The starting design is an 85-residue minibinder that lays three beta strands against a lipoprotein from Hymenobacter.

Target sequence: MEPEPAPADTQAAFEADFSLQHQQQAFLPGMTQPELTVRLEELKYTFCPEGLMCFVGPSAWPELNVTDAQGRTQRVVFTPFNAQRVPSTAWLDTTSVRANNRRYVFTYQRWQIVKPLGRGVYPGKSDFTLWFRINRIGK

Starting binder: SDRIREIVASYAPRIAAARSKADLARLSREIRADLDRRLGDPDARYTLNFELNSAGGRRFILLSVTVRRRGSRVLEYYPFAFRRR

Structure prediction before any mutation:
């Protein structure tokens, strides 16, 4: 069985909402000489299919691979499950990333399943669309 | 969508201080009522699911806010994580 191909690369603007599917890559601010390249590398999730009883509610937690203008990569983790440190008692789904000699604030906003699922159907990673925003902070 | 995140975020201190599942259930009703009133979308329904979690020796509360709109097949979820006191 052949693996499903990754979604097509896309581009996104800073300070604007954009979405990623699992294994999709976005270039910011565009594909020509991008400042950042962001890939949704890993997605951990729980889901309760319609018509079933579940002990846990729905959740989806992304891990991103972020590449800077010089090709250096780092992993950006929003989930507390993989973080060595959980820095805030009032933590929202944001994190600060240093790259290109500056600071960015990544916000993980929401996730969607846009295609209807049948009753009792558990979604795969390809069914998820996650929404982000990246704000550039001063020097 | 930014409005949902702002409203829920304003409850962060109360969520972090919750001592029981009963506290979280009461907060769920309060937050849902606040979302209904302030967003004013008659077609939207909000469901809040809290989960107490422990990972890497840390305790935290996960919240998922599910939004369903009448006449829409799209399911939309807003994730939140709060460090527990």
């Amino acid at each position: 069985m052949e693996p499903e191909p990754a979604p097509a690369d896309t581009q996104a603007a800073f300070e604007a909402d954009f979405s990623l599917q699992h294994q999709q890559q976005a270039f910011l601010p565009g594909m020509t000489q991008p400042e950042l390249t962001v890939r949704l590398e890993e997605l951990k999730y729980t889901f309760c299919p319609e018509g079933l009883m579940c002990f846990v509610g729905p959740s989806a937690w992304p891990e991103l691979n972020v590449t800077d203008a010089q090709g250096r990569t780092q992993r950006v983790v929003f989930t507390p499950f993989n973080a060595q440190r959980v820095p805030s008692t009032a933590w929202l789904d944001t994190t600060s990333v240093r790259a290109n000699n500056r600071r960015y604030v990544f916000t993980y906003q929401r996730w969607q399943i846009v295609k209807p699922l049948g009753r009792g159907v558990y979604p795969g990673k390809s069914d998820f669309t996650l929404w982000f925003r990246i704000n550039r902070i001063g020097k | 969508s930014d409005r949902i995140r702002e409203i829920v975020a304003s409850y962060a201190p109360r969520i972090a201080a919750a001592r029981s599942k009963a506290d979280l259930a009461r907060l769920s009703r309060e937050i849902r009522a606040d979302l209904d009133r302030r967003l004013g979308d008659p077609d939207a329904r909000y469901t809040l699911n809290f989960e107490l979690n422990s990972a890497g020796g840390r305790r935290f509360i996960l919240l998922s806010v599910t939004v369903r709109r009448r006449g829409s097949r799209v399911l939309e979820y807003y994730p939140f994580a709060f460090r527990r006191r």

The binder's third strand pairs with a target strand, its Leu75 and Tyr77 forming backbone hydrogen bonds with target Ile113 and Trp111. The other two strands cover the target loops around Pro58 and Phe81. All structures and binding effects here come from computation, not experiment. Each design is built on, and compared with, the best so far, called the template.

The first substitution, Tyr78Pro, replaces a third-strand ring that rests on target Arg110. Predicted binding is greatly reduced, and no reliable pose emerges. Proline lacks a backbone NH and fits strands poorly, so it probably distorts the pairing.

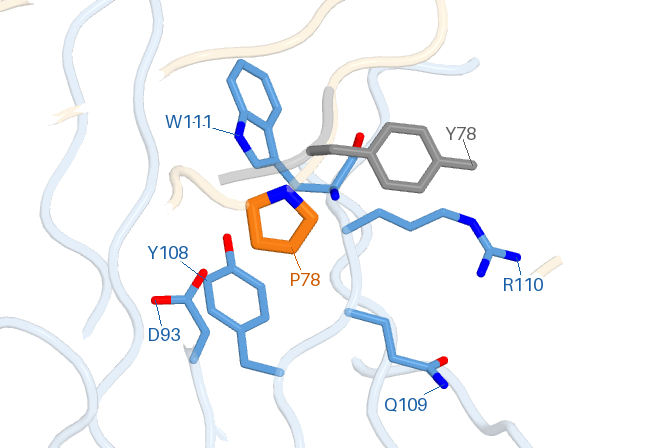
Tyr78Pro laid onto the template's pose, with the old side chain gray, the new one orange and target residues, including Arg110 and Trp111, blue. The close-ups each come from a single predicted structure, whose polar contacts are dashed; the text counts only contacts that most of the models share.

Asn53Phe + Glu76Lys changes an asparagine touching target Phe81 and a glutamate that forms a salt bridge with target Arg110 and a hydrogen bond with Gln112. The pair is predicted to be very damaging, leaving the binder's placement uncertain. Lysine may repel the arginine, though neither substitution is isolated here.

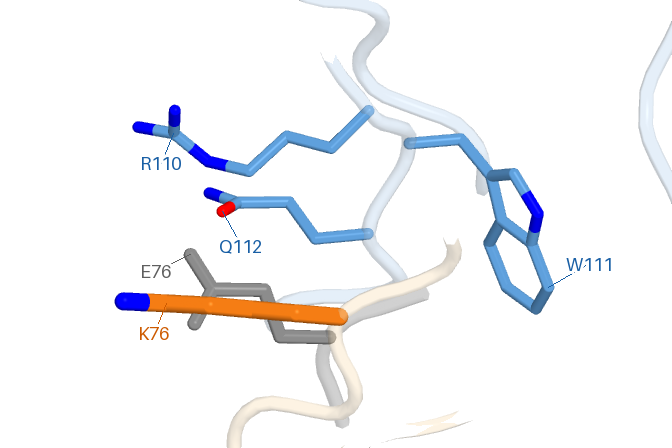
Glu76Lys beside target Arg110, Trp111 and Gln112.

Tyr78His puts a smaller ring in place of the tyrosine on target Arg110. This design is expected to be a stronger binder and becomes the template. Histidine keeps the arginine contact, while binder Leu75 gains packing on target Phe47 and Ile113, and binder Phe82 on target Thr89. Some contacts with target Gly57 and Pro58 are lost, so the benefit may come from a shift in seating.

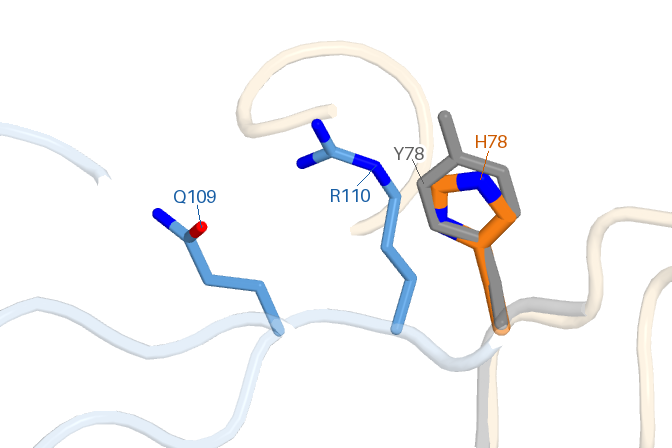
Tyr78His with target Gln109 and Arg110.

Phe82Ala removes the third-strand ring that now lies against target Thr89. It is predicted to be strongly deleterious, with no dependable pose. In this template, the ring may steady the end of the strand.

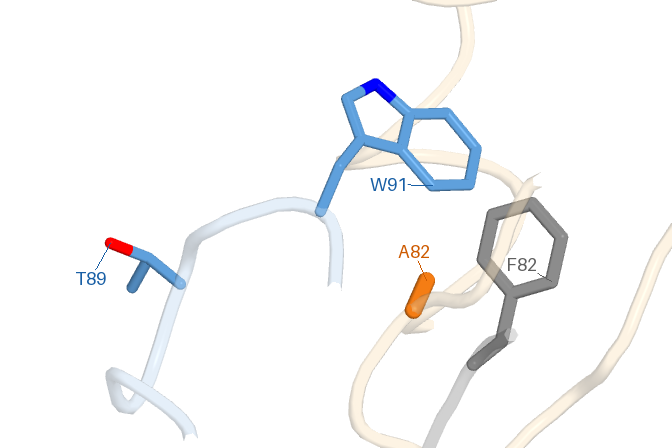
Phe82Ala near target Thr89 and Trp91.

Ala55Gly deletes a first-strand methyl group that touches target Phe81. Predicted binding is essentially unchanged, and the template stays. Glycine only grazes target Pro80 and Phe81, and binder Phe82 leaves target Thr89, suggesting that neither lost contact is decisive.

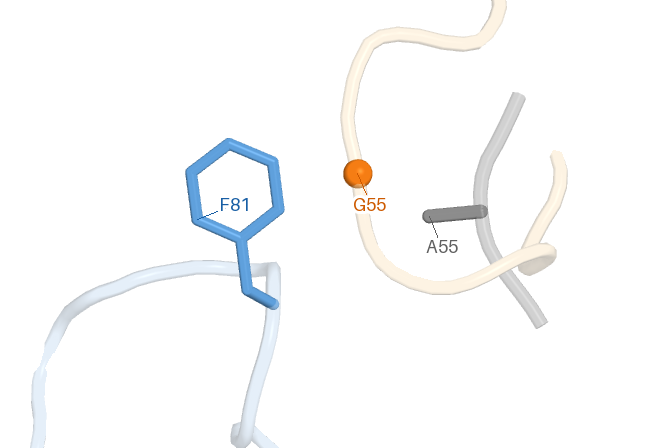
Ala55Gly next to target Phe81.

Glu76Gln takes the charge off a side chain that lies against target Arg110 and hydrogen-bonds to Gln112. The result is expected to be a much weaker binder and cannot be placed with confidence. Since glutamine is nearly the same shape, negative charge near the arginine probably matters, even though this template shows no salt bridge there.

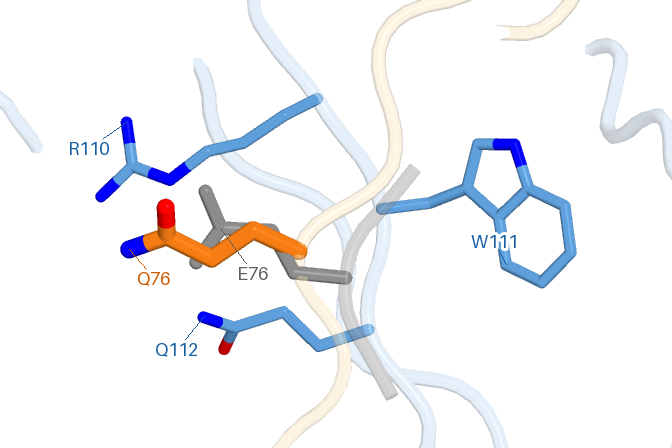
Glu76Gln laid onto the template's pose, with target Arg110, Trp111 and Gln112.

Phe82His offers target Thr89 a polar ring in place of a hydrophobic one. This is predicted to be very harmful, and the pose becomes uncertain. As with alanine, the loss of nonpolar bulk may be what this template cannot absorb.

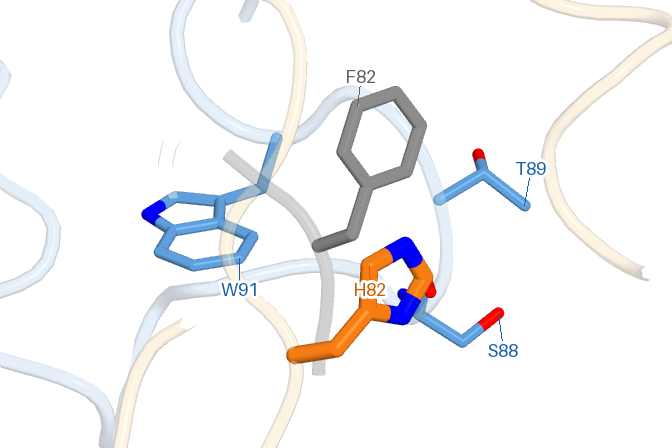
Phe82His laid onto the template's pose, near target Ser88, Thr89 and Trp91.

Pro79Asn + Phe82Ala alters two third-strand residues, which touch target Tyr108 and Thr89 respectively. Predicted binding is improved, and both are carried forward. Asn79 hydrogen-bonds to target Trp111 and the backbone of Pro58 and Ala60, and nestles against Ser59 and Trp61. Target Trp91 now meets binder Ala82, along with Ala12 and Ile15 of the first helix. Phe82Ala alone fared badly, so Asn79 likely drives the gain or makes the alanine useful, although it is not tested separately.

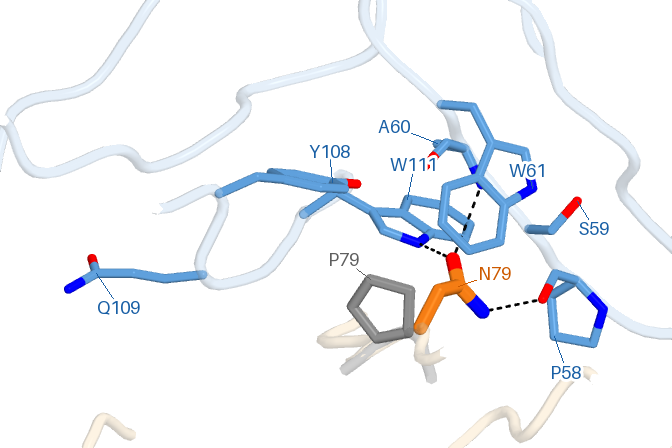
Pro79Asn among target Pro58, Ser59, Ala60, Trp61 and Trp111.

Asn79Tyr puts an aromatic ring where the amide links target Pro58, Ala60 and Trp111. Predicted binding is sharply reduced, with no trustworthy pose. Tyrosine is probably too large for the site and unable to reproduce those hydrogen bonds.

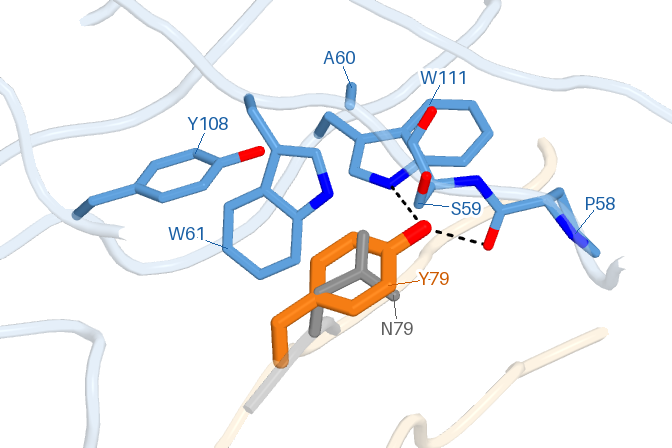
Asn79Tyr with target Pro58, Ala60, Trp61 and Trp111.

Glu51Asn shortens and neutralizes a first-strand residue that hydrogen-bonds to the backbone of target Gly57. The substitution is predicted to be deleterious. Asn51 rests on target Val56 but loses the bond, perhaps for lack of reach.

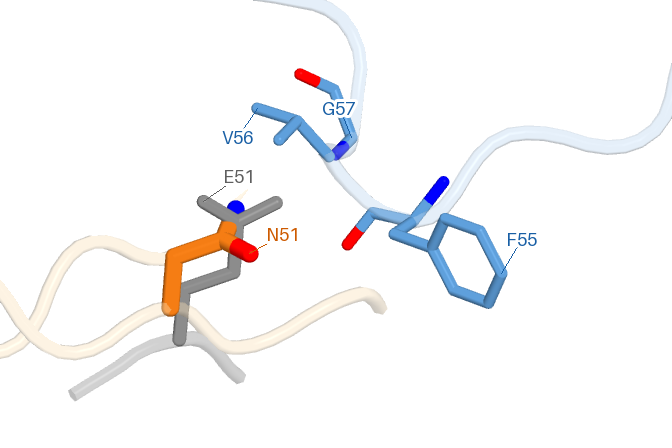
Glu51Asn beside target Phe55, Val56 and Gly57.

Val8Glu + Leu62Ser replaces a helix valine that skims target Trp91 and a second-strand leucine lying on target Phe81. This design is expected to be a far weaker binder and has no settled pose. Lost hydrophobic packing, at the interface or within the binder, is a plausible cause, and either substitution could be responsible.

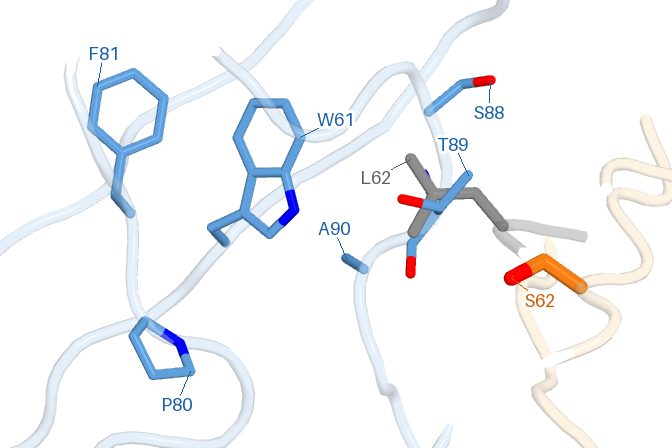
Leu62Ser near target Trp61, Pro80 and Phe81.

Ser1Glu adds an acid at the binder's N-terminus, where serine has no consistent target contact. It is predicted to be harmful. Glu1 brushes target Asp17, and binder Ala81 loses its contact with target Pro80. Repulsion between the two acids may contribute.

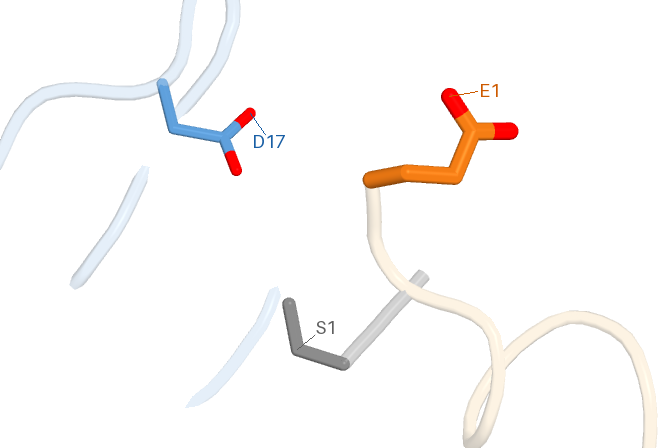
Ser1Glu and target Asp17, with the template laid onto the new pose.

Asp2Thr + Ala16Tyr changes a loop aspartate, which hydrogen-bonds to target Gln109 and sits near Asp17, and a helix alanine with no regular target partner. Together they are predicted to be highly damaging. The new residues make only glancing contact with target Gln109 and Thr89 respectively, and binder Arg5 comes away from target Asp93 and Thr107. These losses may outweigh any relief of charge repulsion, but the blame cannot be divided.

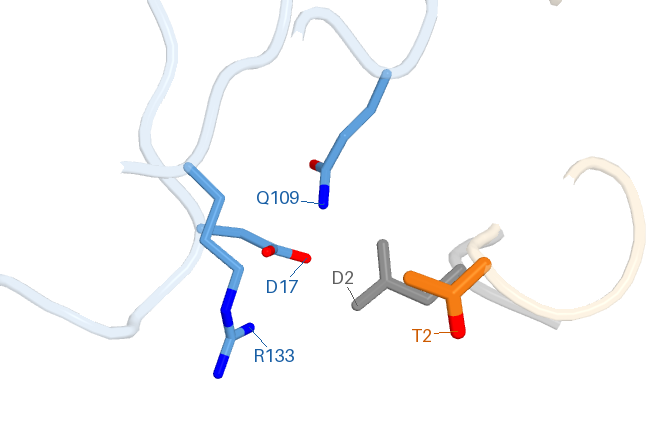
Asp2Thr with target Asp17, Gln109 and Arg133.

His78Tyr restores the original residue where histidine leans on target Arg110. The reversal is predicted to be beneficial and gives the new template. Tyrosine keeps that contact, binder Asp2 and Glu76 gain salt bridges to the same arginine, and the backbone of binder Ala9 hydrogen-bonds to target Trp91. Histidine was favored earlier, so the preferred ring apparently depends on what occupies binder positions 79 and 82.

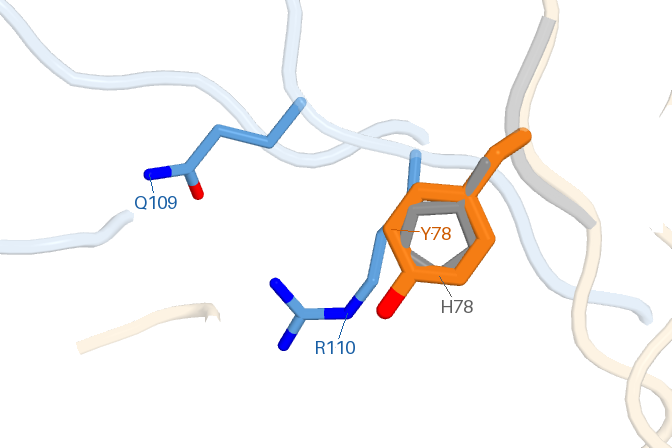
His78Tyr with target Gln109 and Arg110.

Leu75Ala trims a residue that meets target Ile113 through both backbone and side chain. The change is predicted to be neutral, and the template keeps leucine. Ala75 scarcely reaches target Trp111 and Gln112, and binder Glu76 loses some contacts. New packing of binder Phe60 on target Val86 may compensate.

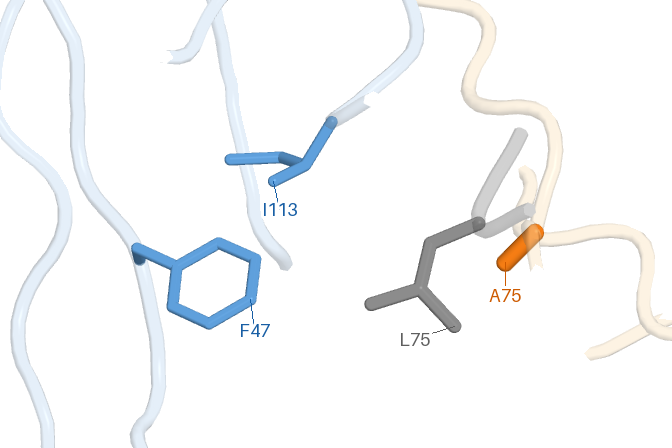
Leu75Ala near target Phe47 and Ile113.

Tyr77Arg replaces a ring set among target Phe47, Pro58 and Trp111. Predicted binding is greatly reduced. Arginine keeps the strand pairing, still touches target Pro58 and Trp111, and adds a hydrogen bond to the Pro58 backbone. However, it misses Phe47, and binder Ser64 no longer packs against target Pro58. This nonpolar patch likely prefers a ring to a flexible, charged chain.

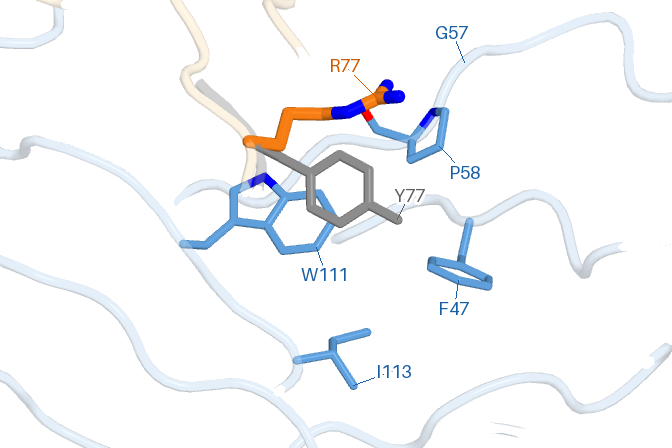
Tyr77Arg among target Phe47, Pro58 and Trp111.

Tyr78Arg exchanges the ring on target Arg110 for a positively charged chain. It is predicted to be severely deleterious, and no convincing pose is found. Repulsion between the arginines and the loss of a flat packing surface are both plausible reasons.

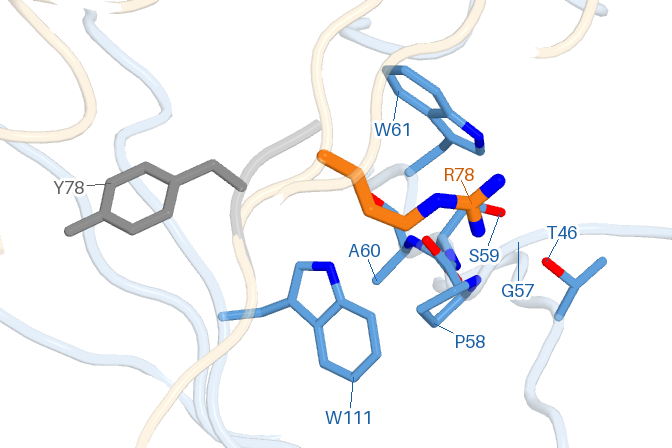
Tyr78Arg laid onto the template's pose, with target Pro58, Trp61 and Trp111.

The best design overall is the template left by His78Tyr. It differs from the start only by Pro79Asn + Phe82Ala, has a confidently modelled interface, and is expected to be a much stronger binder.

Final binder: SDRIREIVASYAPRIAAARSKADLARLSREIRADLDRRLGDPDARYTLNFELNSAGGRRFILLSVTVRRRGSRVLEYYNFAARRR

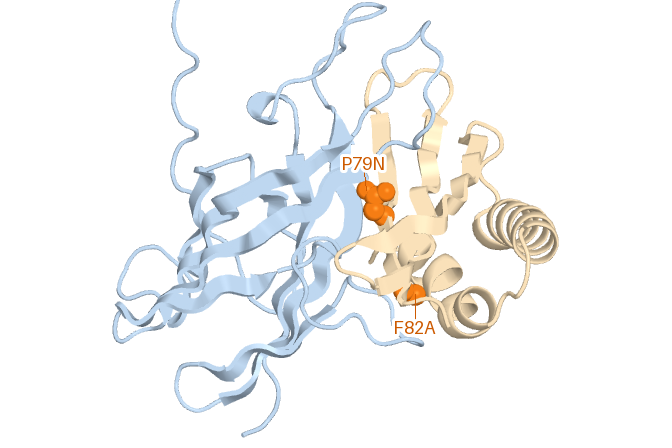
The final complex, with the target pale blue, the binder pale orange and the side chains from Pro79Asn + Phe82Ala as orange spheres.

Against this target, the predictions favor a binder strand paired with target Trp111 and Ile113. Along it, they favor an acid at position 76 and a ring at 78 for target Arg110, tyrosine at 77 for the nonpolar patch around target Phe47, and a compact asparagine at 79 to bond with the target backbone at Pro58 and Ala60. Alanine at binder position 82 is favored only alongside that asparagine, where it joins the first helix around target Trp91. Binder Glu51 is worth keeping, as perhaps are Asp2 and Leu62, while Ala55 and Leu75 tolerate trimming. The predictions argue against proline at 78, positive charge at 76 through 78, a bulky ring at 79 and an extra acid near target Asp17.